The binder covered a broad, mostly helical surface of dephospho-CoA kinase from Oscillospiraceae, where hydrophobic patches lay among charged side chains and loops. All structures and binding effects described here were predicted by computation, and none was measured.

Target sequence: MSLPFLVAVTGRSGSGKSTVSAFYRAKGYPVLDADAAAREIVEAGSPVLKELCASFGQDILQEDGTLNRKKLAEKAFCSAQQTKRLSDITHPAIAALLLERAAAYAKQGANLCFVDGAVILGSPLEPYCKHWVVVTAPHEQAVQRIMQRDGISAQRAEERLNVQTPEEALLARADYVIQNDGGQKALQQQAQAVLSSLLETLQGSV

Starting minibinder, 73 residues: MRKNLTGKKLTKEEKEENLEKFLEKQKKTSIKERRDQTLDLIKKVDDEDEVLLVLFLFLFYVSYASRVEKKRQ

A model of the two together, with the target as the first chain:
């Protein structure tokens, strides 16, 4: 299976990673949505949802056949073993879907493809992402963006950030860091500089 | 041309420094504590897409953290 050069674009909630990915999409590069892929694999009627029912019980389904996501979390989070069981079913499916989409772009002639999402680090897709772009933002700005996006209190926004991948783990994987602290023009300038460096890497110029 | 970057390119040393900071943070908050915090948050969240995202974030965090600890021990 031939793949384009895959570049992860990731960051914590409120960082502005989707703005960076939108910039690359506007430049004409394919951008895969890892968070959307995670949602798609558990949609009603999917093979993965059928596997989850077999493993966790039919009571994870609502009457309309959709997944009761909170019920699944309650069952999977009761032990480390149950958490691993959930991962073993879902992680390969998400990676396979994204790799299929990446391969389709390669067949269309794409040499470079971005993968946007919060759910890339630690996934089976991770080894296929050749370079990592991590978007950061000051803590206060990230909290404000979450509050405005979701209409929640600062305390609730803090709680959401506290359960996300620590910034240090993302930075340990990062090849490039984009700091979203100086407005949209500064963000776009950094995103462009990263793109230029990635294109040099593809050409093998050193 | 490589020196014209405005996005910061991290060196191997910088990546290693961040990894050590992450491992120190891991010692302060157990995976069980994070699982409990994550479940408590999921119970409060109304947005079904956010519930699923938070769920998967925890799963991938556990996979990553376990792999990193194995390599460093």
């Amino acid at each position: 299976m031939s793949l384009p050069f895959l570049v992860a674009v990731t960051g914590r909630s409120g960082s502005g990673k989707s703005t960076v990915s939108a910039f690359y999409r506007a430049k004409g590069y394919p951008v895969l949505d890892a968070d959307a892929a995670a949602r798609e694999i558990v949609e009603a009627g999917s093979p993965v949802l059928k596997e989850l029912c077999a493993s966790f019980g039919q009571d994870i389904l609502q009457e309309d056949g959709t997944l009761n996501r909170k019920k699944l979390a309650e069952k999977a989070f009761c032990s480390a073993q149950q958490t691993k069981r959930l991962s073993d079913i879902t992680h390969p499916a998400i990676a396979a879907l994204l790799l299929e989409r990446a391969a389709a772009y390669a067949k269309q002639g794409a040499n470079l493809c971005f993968v946007d999402g919060a759910v890339i680090l630690g996934s089976p897709l991770e080894p296929y992402c050749k370079h990592w772009v991590v978007v950061t933002a000051p803590h206060e700005q990230a909290v404000q963006r979450i509050m405005q996006r979701d209409g929640i209190s600062a305390q609730r926004a803090e709680e959401r950030l506290n359960v996300q991948t620590p910034e240090e783990a993302l930075l340990a994987r990062a090849d490039y860091v984009i700091q979203n602290d100086g407005g949209q023009k500064a963000l776009q300038q950094q995103a462009q500089a990263v793109l230029s460096s990635l294109l040099e890497t593809l050409q093998g110029s050193v | 041309m490589r020196k014209n970057l405005t996005g910061k390119k991290l060196t191997k040393e910088e990546k290693e420094e961040n990894l050590e900071k992450f491992l120190e943070k891991q010692k302060k908050t157990s995976i069980k504590e994070r699982r409990d915090q994550t479940l408590d948050l999921i119970k409060k969240v109304d947005d079904e897409d956010e519930v699923l995202l938070v769920l998967f974030l925890f799963l991938f965090y556990v996979s990553y953290a376990s792999r990193v600890e194995k390599k460093r021990q």

The binder's third helix lay across the target from R39 and R69 to the loop around V119. Its second helix covered the target's F77 and R160 regions, while its first helix and N-terminal loop followed the target from P166 to V177. Each candidate was made from the best design so far, called the parent.

The first candidate changed L to N at position 5, a loop residue with no steady target contact. The target was predicted to be bound as well as by the parent, which was kept. N5 only grazed the target's V177, so there was probably little to gain or lose.

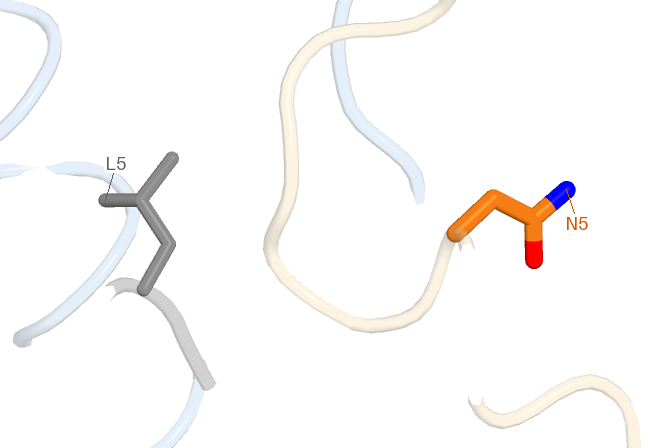
L to N at position 5, with the old binder laid onto the new pose, in a scheme of gray for the old side chain, orange for the new and blue for target residues, none of which was close enough to draw here. Dashes in these pictures mark polar contacts in a single prediction; the discussion ignores those that don't recur across predictions.

The next changed L to I at position 19, K to E at 44 and L to K at 55. L19 had touched the target's A172, K44 had lain against its R156 and paired with its E159, and L55 had rested on its A73, F77 and L86. Modelled in complex, this candidate seemed a weaker binder and was dropped. I19 and K55 kept the same neighbours, but that placed a charge on a hydrophobic patch, while E44 faced a like charge in the target's E159. Either could have caused the loss.

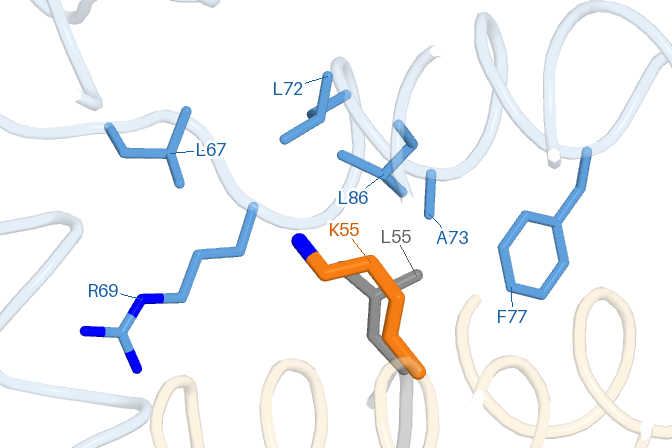
L to K at position 55, with the target's A73, F77 and L86.

Three mutations in the third helix followed: F to A at position 56, L to I at 57 and F to W at 60. On the target, F56 had covered A38, T90 and I94; L57 had met A118, V119 and Q164; and F60 had met H91, V119, G122 and S123. Together they compromised the predicted affinity, and the parent stayed. W60 added a hydrogen bond to the target's V119 backbone and I57 traded the target's V119 for T165, but A56 reached only V119. Losing the ring at 56 was a plausible cause, though it was not tested separately.

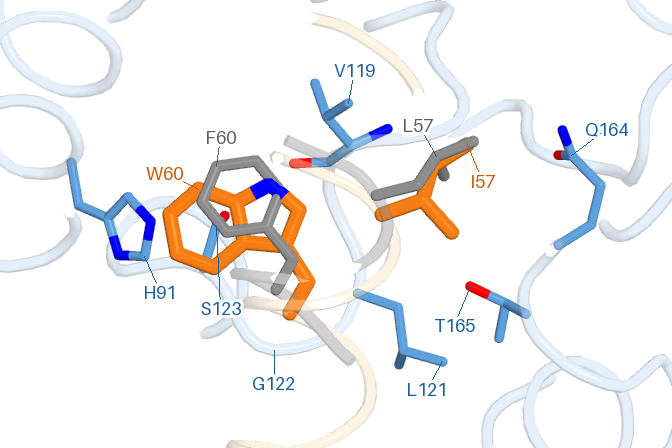
F to W at position 60 and L to I at 57, with the target's H91, V119, S123 and Q164.

Position 60 was then changed alone, from F to L, removing the ring beside the target's H91 and V119. This preserved the computed affinity and was not adopted. L60 still touched the target's H91, V119 and S123, suggesting that the site did not require an aromatic residue.

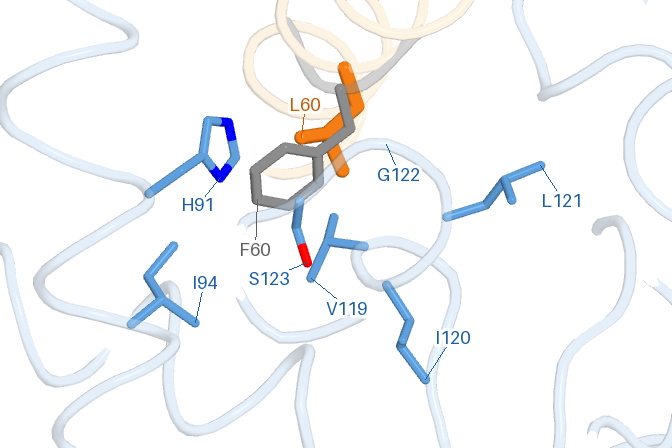
F to L at position 60, with the target's H91, V119 and S123.

Another single mutation, L to E at position 57, replaced the leucine lying against the target's A118, V119 and Q164. This candidate was predicted to bind more tightly and became the parent. E57 formed a salt bridge with the target's R160 and a hydrogen bond with its Q164, while still touching A118. The carboxylate probably satisfied polar partners that leucine could not.

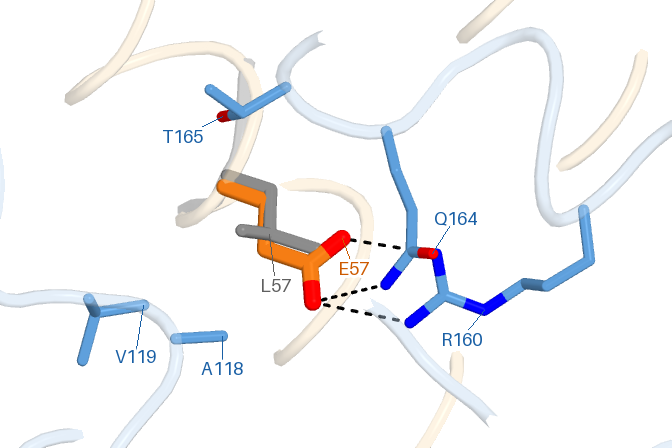
L to E at position 57, with the target's A118, R160 and Q164.

Next came K to L at position 43, in the second helix, where the binder's backbone hydrogen-bonded to the target's K70. The candidate was expected to bind about as well as the parent, which remained. L43 kept that bond, which needed no particular side chain, and added contact with the target's K70 and E74 to no evident benefit.

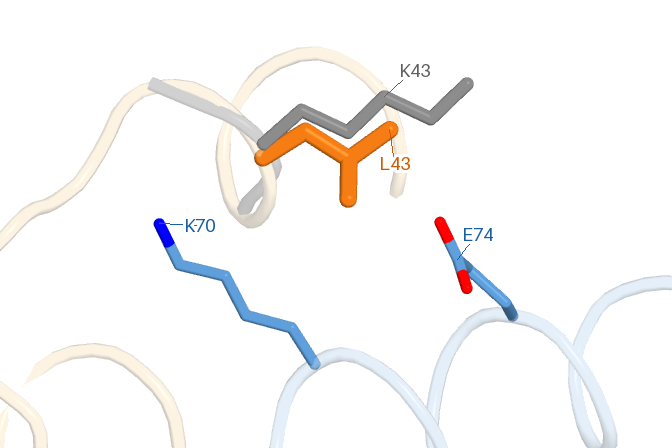
K to L at position 43, with the target's K70 and E74.

One candidate combined R to D at position 35, E to G at 50 and L to Y at 53. R35 had touched the target's F77 and S79 and hydrogen-bonded to the F77 backbone. E50 had paired with the target's R149 and R160, close to its D150, and L53 had touched its D35. The target was predicted to be bound far more weakly, and the mutations were discarded. Binder positions 35 and 50 lost all steady contact, and Y53 shifted to the target's A118. The missing polar anchors probably mattered, and glycine may also have destabilized the helix.

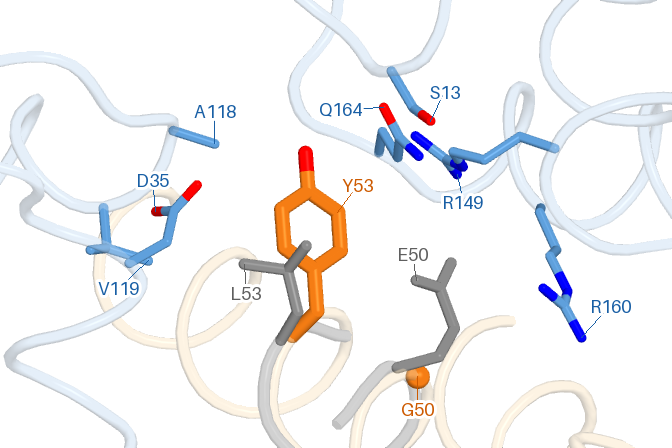
L to Y at position 53 and E to G at 50, with the target's D35, A118, R149 and R160.

The following candidate changed L to P at position 10, R to I at 34 and F to H at 60. L10 had lain on the target's A174, D175 and V177, with a backbone hydrogen bond to D175. R34 had reached the target's Q164 backbone and P166, and F60 had sat among its H91, I94, V119, G122 and S123. In the model this was a stronger binder, and it became the parent, carrying E57 along. P10 kept its neighbours but lost the hydrogen bond, I34 settled on the target's V163, and H60 hydrogen-bonded to the target's H91 and V119 backbone. Added polar bonds, new hydrophobic contact or a stiffer loop could each have helped.

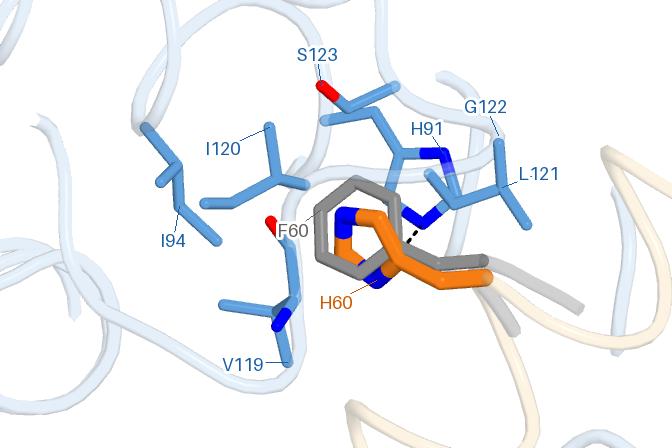
F to H at position 60, with the target's H91, V119 and S123.

Changing L to D at position 53 replaced the leucine beside the target's D35. Predicted affinity was conserved, and the parent was retained. The new aspartate paired with the target's R39, but the binder's D49 lost its own bridge to that arginine, so the two changes may have cancelled.

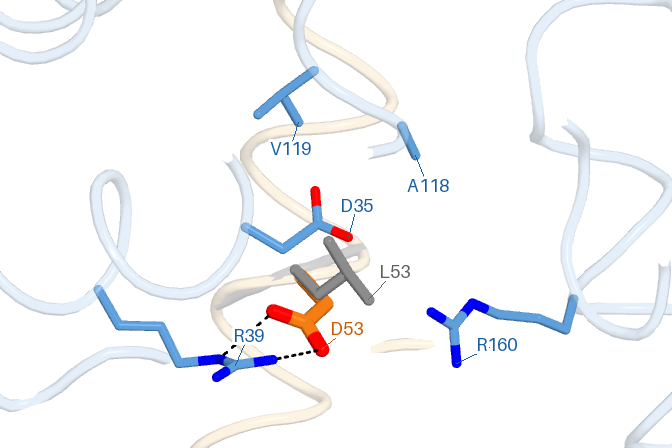
L to D at position 53, with the target's D35 and R39.

The next set was K to G at position 8, K to L at 43 and V to K at 62. K8 and K43 had bonded through their backbones to the target's V177 and K70 respectively, and V62 had no steady contact. Computed affinity held level, and the set was not kept. Both hydrogen bonds survived, consistent with the lysine side chains being dispensable, and K62 reached the target's T83.

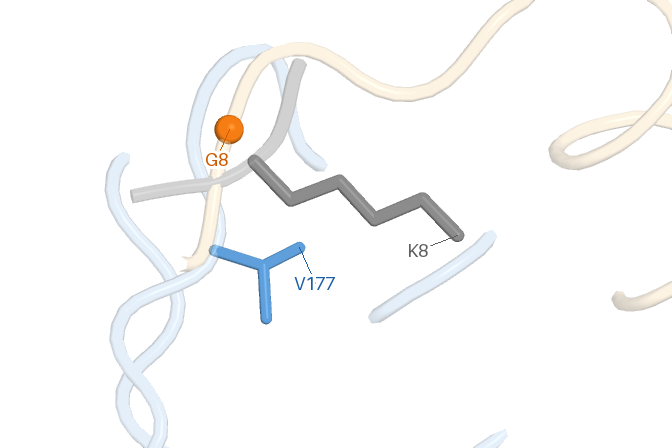
K to G at position 8, with the target's V177.

In the first helix, N to L at position 18 altered a residue touching the target's E168, L171 and A172. This candidate was predicted to bind just like the parent and was set aside. L18 kept those neighbours, while the binder's K15 lost its bridge to the target's D175. Extra hydrophobicity here apparently brought no net gain.

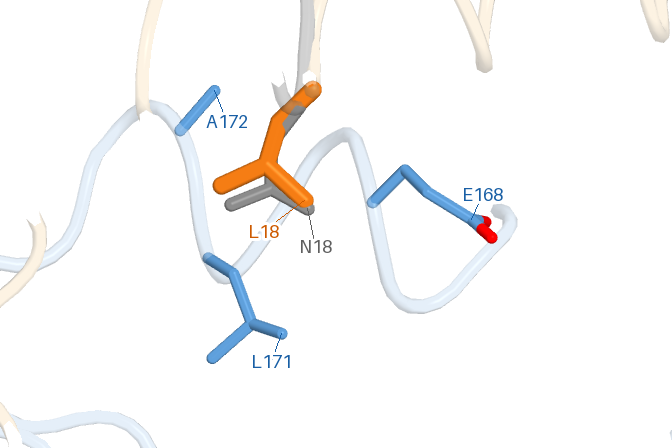
N to L at position 18, with the target's E168, L171 and A172.

Another candidate joined R to K at position 35, L to I at 55 and V to K at 62. R35 had held the target's F77 and S79, L55 had touched its A73 in this parent, and V62 had no steady partner. Binding was expected to match the parent's, so nothing was carried forward. K35 kept the hydrogen bond to the target's F77 backbone, I55 met its R69, A73 and F77, and K62 touched its T83. Conserving the chemistry at 35 and 55 probably explained the tolerance.

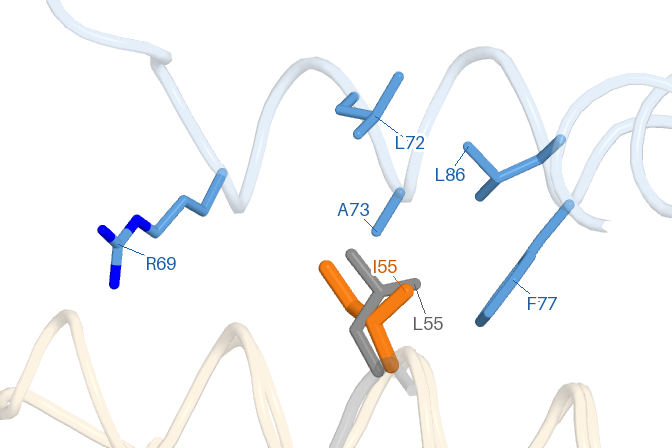
L to I at position 55, with the target's R69, A73 and F77.

R to K at position 35 was also tried with L to D at 53 and V to L at 54. The old residues had touched the target's F77 and S79, its D35, and its R160, respectively. The target was predicted to be bound equally well, and the parent stood. K35 and L54 kept the main contacts, and D53 again took over the target's R39 from the binder's D49, seemingly an even exchange.

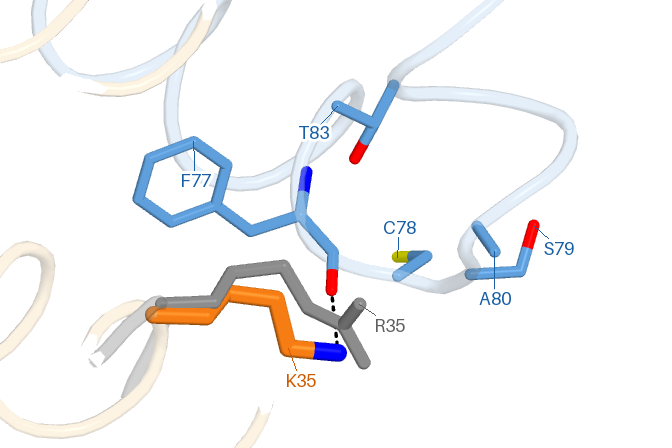
R to K at position 35, with the target's F77 and S79.

K to L at position 43, whose backbone bonded to the target's K70, was then tried alone in the current parent. The modelled candidate seemed no different as a binder and was not adopted. L43 again added contact with the target's K70 and E74, flexible charged residues that probably offered leucine little.

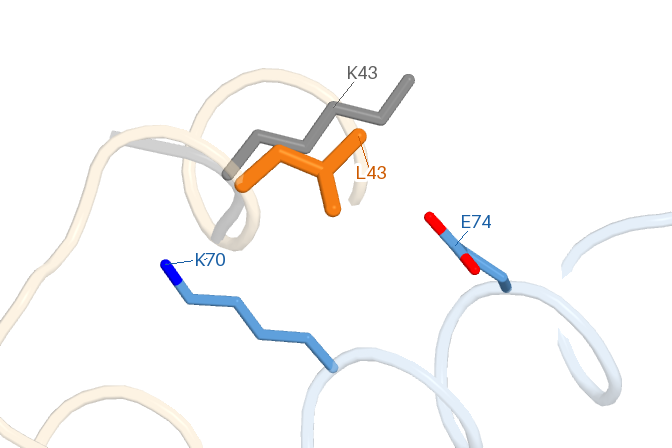
K to L at position 43 in the later parent, with the target's K70 and E74.

A further candidate changed Q to W at position 37, H to M at 60 and Y to Q at 61. Q37 had skimmed the target's N162 and V163, H60 had bonded to its H91 and V119, and Y61 had covered its Q164, T165 and P166. Predicted affinity was about unchanged, and the parent was kept. W37 stayed marginal, M60 kept its neighbours without hydrogen bonds, and Q61 bonded to the target's V163 backbone. The histidine's bonds therefore seemed inessential, unless another mutation compensated.

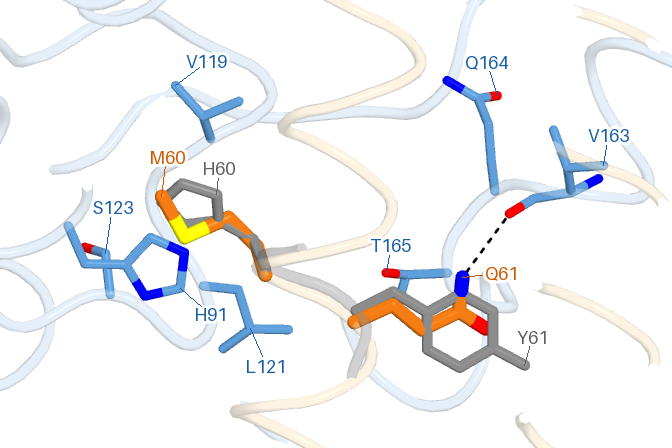
H to M at position 60 and Y to Q at 61, with the target's H91, V119, V163 and T165.

The best design overall carried L to P at position 10, R to I at 34, L to E at 57 and F to H at 60. It was predicted to bind far better than the starting design, with a confidently modelled interface.

Final sequence: MRKNLTGKKPTKEEKEENLEKFLEKQKKTSIKEIRDQTLDLIKKVDDEDEVLLVLFEFLHYVSYASRVEKKRQ

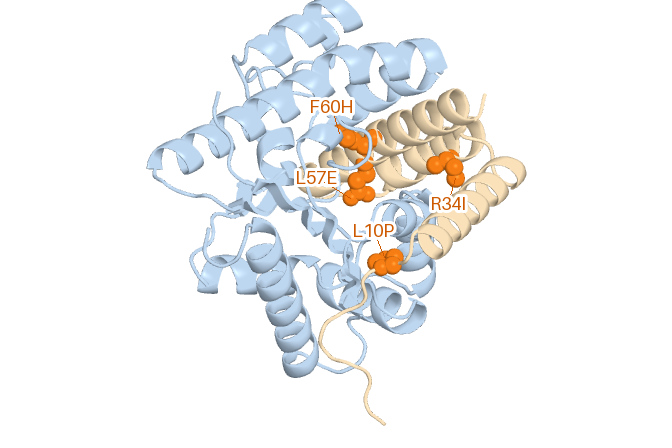
The final complex, with the target pale blue, the binder pale orange and the side chains that differ from the start as orange spheres.

The predictions most clearly favored glutamate at binder position 57, facing the target's R160 and Q164, the only gain traced to a single mutation. P10, I34 and H60 were favored as a group, and position 60 also tolerated leucine or methionine. The better designs kept a hydrophobic residue at 55 near the target's A73, phenylalanine at 56 against its A38, T90 and I94, and arginine or lysine at 35 by its F77. They also kept K44 opposite the target's E159 and E50 opposite its R160.

Binder positions 5, 8, 18, 43 and 62 accepted substitutions without predicted benefit, as did 53 with aspartate. The changes to avoid, each seen only in combination, were an acid at 35 or 44, glycine at 50, lysine at 55 and alanine at 56.